# Design review: a nanobody against an archaeal response regulator

The target is a two-component system response regulator from a Thermoplasmatota archaeon. The site is a mostly helical surface with adjoining loops, where hydrophobic side chains lie among charged ones.

Target sequence: MKKIIAVDDELDLLFTIKKVIEYSNDDYKVTTIDSGKKLFQQLKKETPDLILLDIMMPVENGWEIHKKIKSTPEWSRIPIIFISSVVDDTSKRTAREMGDDYLEKPFTFDDLNTKIKNVLNKIK

Starting nanobody (VHH): QVKLEESGGGSVQAGGSLRLSCAASGHLGSYYAMGWFRQVPGKEREGVARIRGSDGSTWYADSVRDRFTISQDNAKNTVYLQMNSLKLEDTAIYYCTLLNLPNGWVTPESIVWGQGTQVTVSS

Co-folded model of the target and the binder:
Amino acid sequence: MKKIIAVDDELDLLFTIKKVIEYSNDDYKVTTIDSGKKLFQQLKKETPDLILLDIMMPVENGWEIHKKIKSTPEWSRIPIIFISSVVDDTSKRTAREMGDDYLEKPFTFDDLNTKIKNVLNKIK
Amino acid sequence: QVKLEESGGGSVQAGGSLRLSCAASGHLGSYYAMGWFRQVPGKEREGVARIRGSDGSTWYADSVRDRFTISQDNAKNTVYLQMNSLKLEDTAIYYCTLLNLPNGWVTPESIVWGQGTQVTVSS
């Protein structure tokens, strides 16, 4: 069972992402979270195999969340795929330099599925 | 726009059976799945069962495994949830759901919810 956390404040999209991922593979479990606070509470309980992280969120954006995760030793190895509707070239370069991936909204099921499988296959 | 028409549900004594049905009207793409979530007031929605349109594969929550059976009638775009050996904890509002990706895009409109059907199990 691969454990995925999806973080986004757009609740309908968040549920759609959960259903799309779980529809494509019975071995995936998606936990949906709508804030950085709830994400960190979940990470203290259980480490996921992958985080899908929206950048543009209120209170604490995805870049701030990412920095906290990567600076925390027990979480720094968790792979992250950023999801964003608007990303400038500097932000894209920053994500790539940190070894993480990104997925631009709007996206297709095939693109999402390919990125998830590529990441999860590498951590065997 | 795809719409869901739900039927079935109602009240039954513990140990009894009910059958829910859900019919999708409109065009279903190559990538679709239908199933049910349920919600007890004050709790989060939880998935119950799902069937993939492409290959007929099924999934069940552990709490209903071996008691519930999901099936489909592709000719009518209809899914059925046979609920056997019902328990008090099965009491909830059951929502039919459809995931439909006709052009492959993932949007908030990719998931469609039914209006909900009350299931009540009594001792």

All structures here are computed, as is each verdict on whether an edit strengthens, weakens or preserves binding; nothing is measured. Numbering runs sequentially along each chain and follows no antibody scheme.

In the starting model, the binder's CDR3 lies along the target helix bearing Thr16, Lys19, Val20 and Tyr23, and reaches the target stretch from Pro106 to Phe109. CDR1 and CDR2 gather around target Tyr23, and CDR2 also pairs with target Asp26. Each round edits the best design so far, called the incumbent.

## Round 1: T107L and I111F

For the variant with T107L and I111F, both in CDR3, the interface is predicted to bind far better, and it replaces the starting design as the incumbent.

Binder Ile111 rests against target Thr16 and Lys19, whereas Phe111 meets target Phe15 and Lys19. A ring plausibly suits an aromatic neighbour and the hydrocarbon stem of a lysine. Binder residue 107 keeps its backbone hydrogen bond to target Thr16, and binder Pro108 gains one. At target Tyr23, binder Arg50 takes over packing from Arg52, and binder Tyr32 loses its backbone hydrogen bond. This round cannot divide the credit between the edits.

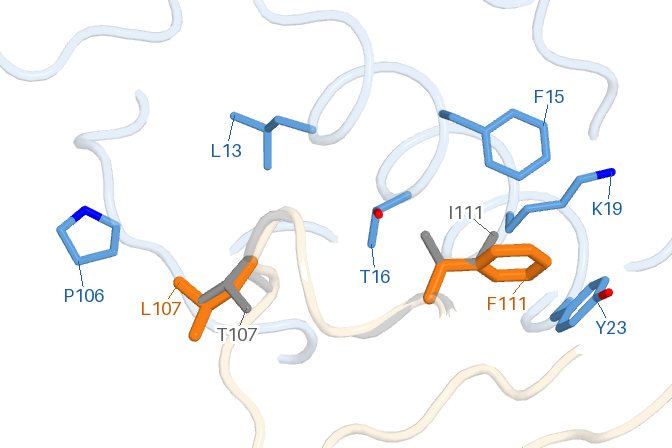
T107L and I111F with target Phe15, Thr16 and Lys19, showing old side chains in gray, new ones in orange and target residues in blue. Only one of the repeated predictions is pictured each time, with dashes for its possible hydrogen bonds; the text follows the consensus of the predictions, so the two can differ.

## Round 2: L101G

The modeled complex suggests that L101G in CDR3 leaves binding about the same, so the incumbent stays.

Binder Leu101 lies against target Val20 and Phe109, while glycine only grazes the latter. Binder Tyr32 and Leu99 pick up contact with target Phe109, and Tyr32 also meets target Tyr23. These neighbours may compensate for the missing side chain.

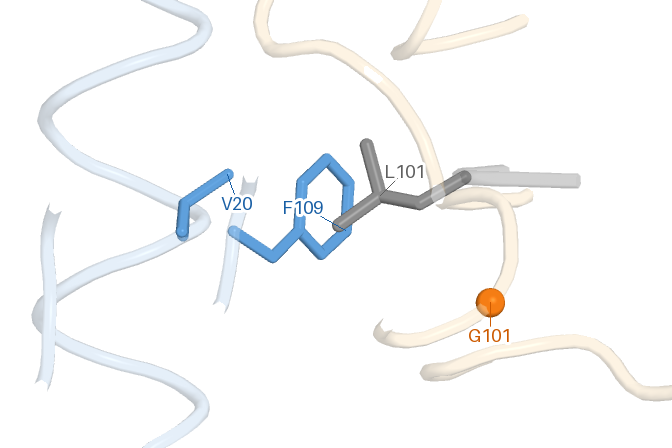
L101G with target Val20 and Phe109.

## Round 3: L101H and S110D

L101H and S110D in CDR3 produce far looser predicted binding than the incumbent, and both are dropped.

In the incumbent, binder Leu101 covers target Val20 and Phe109, and binder Ser110 just brushes target Thr16. The variant cannot be placed reliably, so its contacts are unknown. A polar histidine on a hydrophobic patch could be costly, as could a new negative charge at the rim, but neither is tested alone.

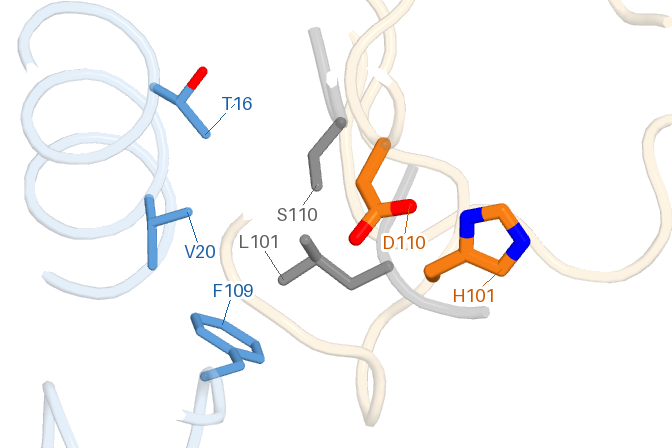
L101H and S110D with target Thr16, Val20 and Phe109.

## Round 4: L99F

Against the incumbent, L99F in CDR3 is expected to lose heavily on binding and is discarded.

Binder Leu99 sits against target Val20 and Tyr23. Phenylalanine keeps these partners and adds target Lys19, so the contacts alone do not explain the loss. One inference is that this space fits a branched aliphatic side chain better than a larger, flat ring.

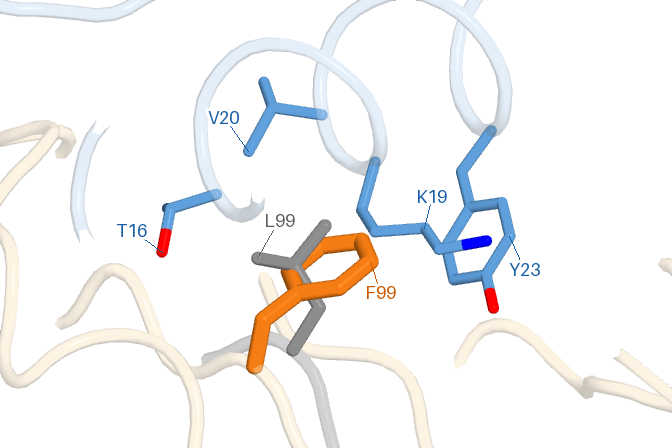
L99F with target Lys19, Val20 and Tyr23.

## Round 5: L107S

For the L107S variant, the interface is computed to bind about as well as before, and the incumbent keeps its leucine.

Either residue at this CDR3 position hydrogen-bonds to target Thr16 through its backbone, although neighbouring binder Pro108 loses its own bond in the variant. The side chain seems to matter little, which points indirectly to I111F as the main source of the gain in round 1.

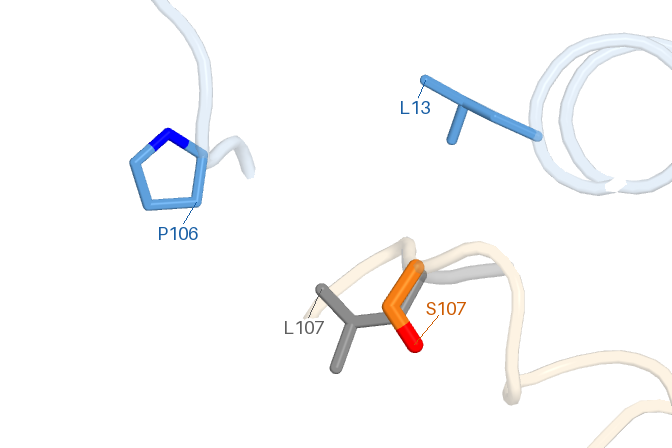
L107S with target Leu13 and Pro106.

## Round 6: W105Y

The modeled complex suggests that W105Y in CDR3 tightens binding, and the edit joins the incumbent.

Tyrosine lies on target Pro106, Phe107 and Thr108, just as tryptophan does. Elsewhere, binder Val106 gains contact with target Ile17, and binder Arg50 loses its salt bridge to target Asp26. The smaller ring may let the loop settle closer while preserving an aromatic face against the target proline.

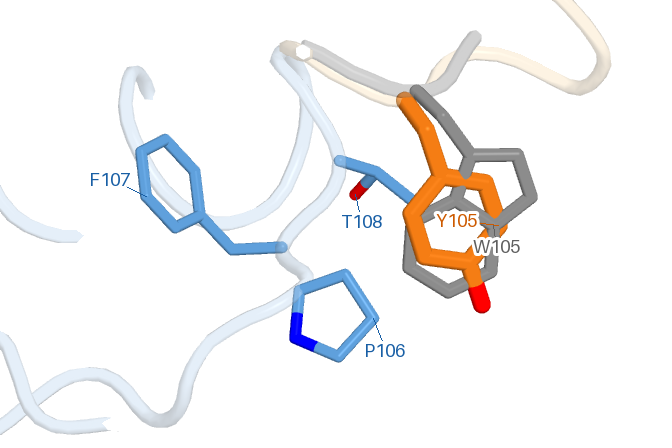
W105Y with target Pro106, Phe107 and Thr108.

## Round 7: S57K

S57K in CDR2 produces tighter predicted binding than the incumbent and is carried forward.

Binder Ser57 has no lasting contact with the target, whereas Lys57 forms a salt bridge with target Asp26. The gain probably comes from a long, positive side chain reaching an acidic loop residue that serine is too short to engage.

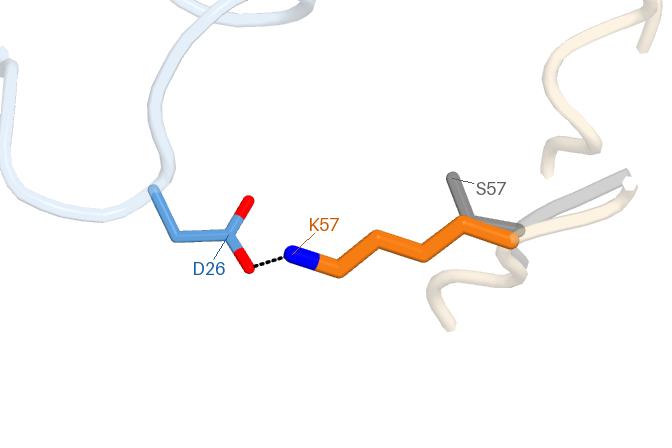
S57K with target Asp26.

## Round 8: L99W

Against the incumbent, L99W is predicted to lose on binding by a wide margin, so leucine stays.

Binder Leu99 nestles against target Val20 and Tyr23, but the tryptophan variant yields no trustworthy placement. Together with L99F, this suggests that the position has little room for aromatic bulk.

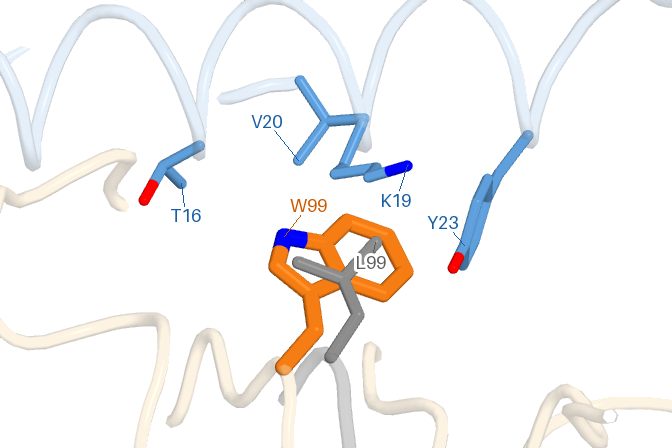
L99W with target Lys19, Val20 and Tyr23.

## Round 9: F111K

For the F111K variant, the interface is predicted to bind far worse, and the edit is rejected.

In the incumbent, binder Phe111 contacts target Phe15, Lys19 and Tyr23. With lysine, the model settles on no dependable arrangement. The edit removes a broad nonpolar surface and would put a positive charge beside target Lys19, and either effect could account for the loss.

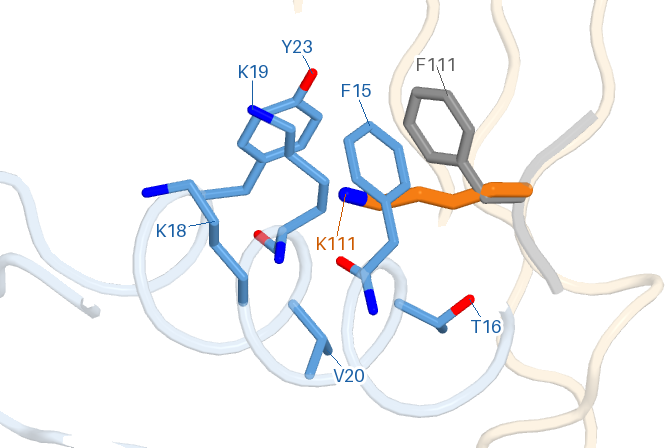
F111K laid onto the earlier design's pose, with target Phe15, Lys19 and Tyr23.

## Round 10: R50S and Y105I

The modeled complex suggests that R50S in CDR2 with Y105I in CDR3 greatly loosens binding, so neither is kept.

Binder Ser50 still touches target Tyr23, as arginine does. Binder Ile105, however, only skims target Pro106, Phe107 and Thr108, which tyrosine covers. Binder Val106 also loses target Ile17, while binder Phe111 gains target Thr16. Loss of the ring is a plausible cause, but removing a positive charge near target Asp26 may also contribute.

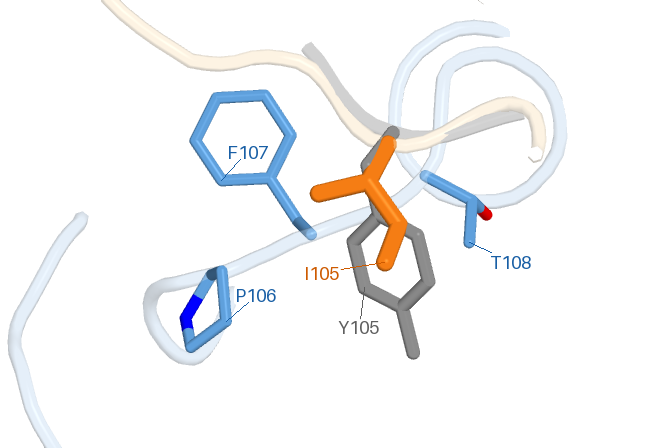
Y105I with target Pro106, Phe107 and Thr108.

## Round 11: L99M and P108K

L99M and P108K in CDR3 produce looser computed binding, and the incumbent stands.

Binder Met99 retains target Val20 and Tyr23 and adds target Lys19. Binder Lys108 touches target Asp12 and Leu13 as proline does, but lacks the backbone hydrogen bond to target Thr16. That bond also disappears in round 5 without evident cost, so it is an incomplete explanation. Both new residues are more flexible than those they replace, and either could disturb the fit.

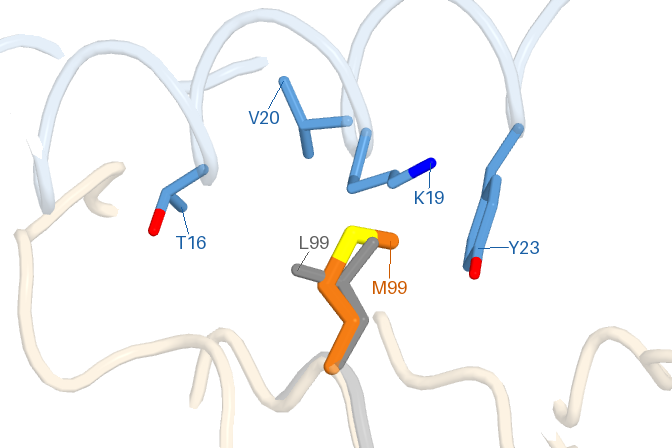
L99M with target Lys19, Val20 and Tyr23.

## Round 12: Y31W and S110N

Against the incumbent, Y31W in CDR1 with S110N in CDR3 is expected to win on binding, and both edits are adopted.

Binder Tyr31 scarcely reaches target Asp110, whereas Trp31 lies against target Tyr23 and Ser24. Binder Asn110, like serine, only brushes target Thr16, and binder Leu99 gains contact with target Lys19. The larger ring covering the end of the helix is the more visible change, though no variant isolates it.

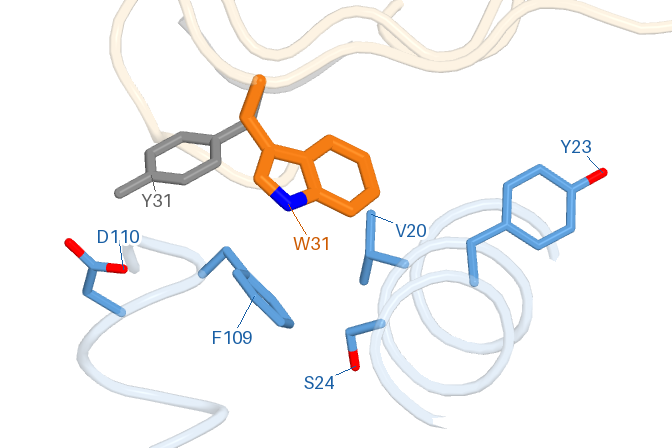
Y31W with target Tyr23, Ser24 and Asp110.

## Round 13: S54G

For the S54G variant, predicted binding is essentially unchanged, and serine stays.

Neither residue at this CDR2 position makes a persistent contact with the target, so losing the hydroxyl presumably costs the interface little.

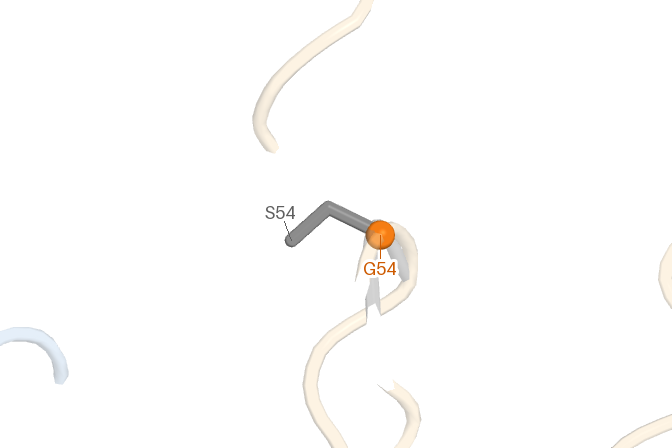
S54G, with no target residue close enough to draw.

## Round 14: S30G

The modeled complex suggests that S30G in CDR1 does not appreciably change binding, and the incumbent is retained.

Although next to binder Trp31, this position stays clear of steady target contact as either serine or glycine. Any added backbone freedom appears to matter little.

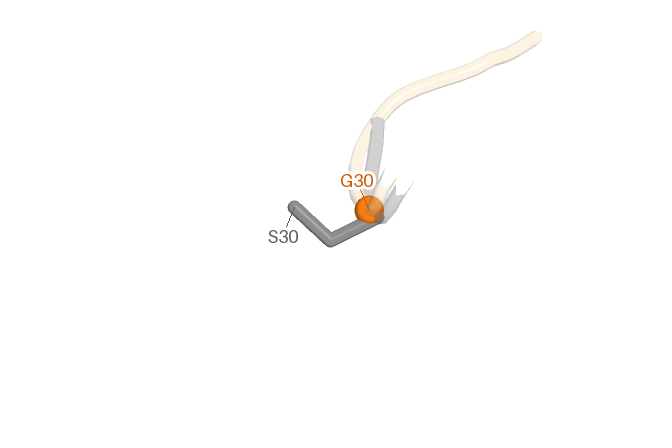
S30G, with no target residue near enough to show.

## Round 15: E109D

E109D in CDR3 produces predicted binding roughly equivalent to the incumbent's and is not carried forward.

Neither binder Glu109 nor the shorter aspartate engages the target consistently, and the charge is conserved. Binder Trp31 gains contact with target Val20, and binder Asn110 with target Thr16, without a clear benefit.

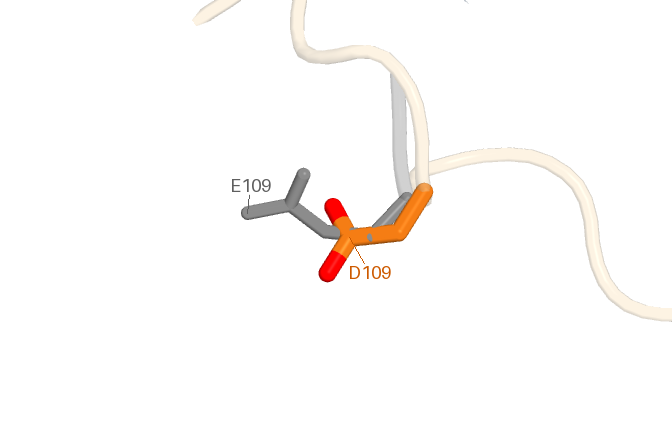
E109D, with no target residue close enough to appear.

## The final design

The best design overall is the incumbent from round 12, carrying Y31W, S57K, W105Y, T107L, S110N and I111F. It is predicted to bind far better than the starting nanobody, and its interface is modeled with confidence.

Final sequence: QVKLEESGGGSVQAGGSLRLSCAASGHLGSWYAMGWFRQVPGKEREGVARIRGSDGKTWYADSVRDRFTISQDNAKNTVYLQMNSLKLEDTAIYYCTLLNLPNGYVLPENFVWGQGTQVTVSS

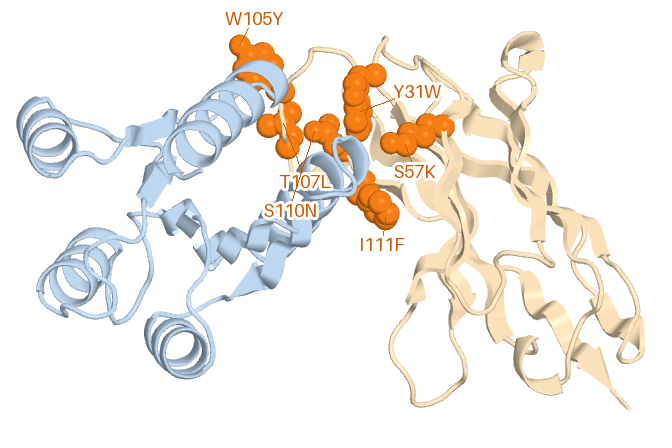
The whole final complex, with the target in pale blue, the binder in pale orange and side chains that differ from the start as orange spheres.

## What this target wants from a binder

The predictions favor a closely fitted hydrophobic CDR3. Binder position 111 suits phenylalanine against target Phe15 and Lys19, and binder position 99 suits leucine against target Val20 and Tyr23. At binder position 105, tyrosine is preferred to tryptophan over target Pro106 to Thr108. Binder Gly104 and Val106, never edited, form backbone hydrogen bonds with target Phe109 and Phe107 respectively. Framework Phe37 and Trp113, also untested, rest on target Lys19 and Phe15.

Near the end of the helix, the predictions favor positive charge facing target Asp26, supplied in the final model by binder Lys57 and Arg50. They probably also favor a large ring at binder position 31, against target Tyr23 and Ser24. Binder positions 30, 54, 101, 107 and 109 tolerate the single edits tried without improving.

The clearest things to avoid in the binder are aromatic bulk at position 99 and lysine at position 111. The pairs L101H with S110D, R50S with Y105I, and L99M with P108K also lower predicted binding, though the responsible edit in each is unresolved. Extra contacts alone are a poor guide: the predictions favor side chains whose shape and charge match the patch they face.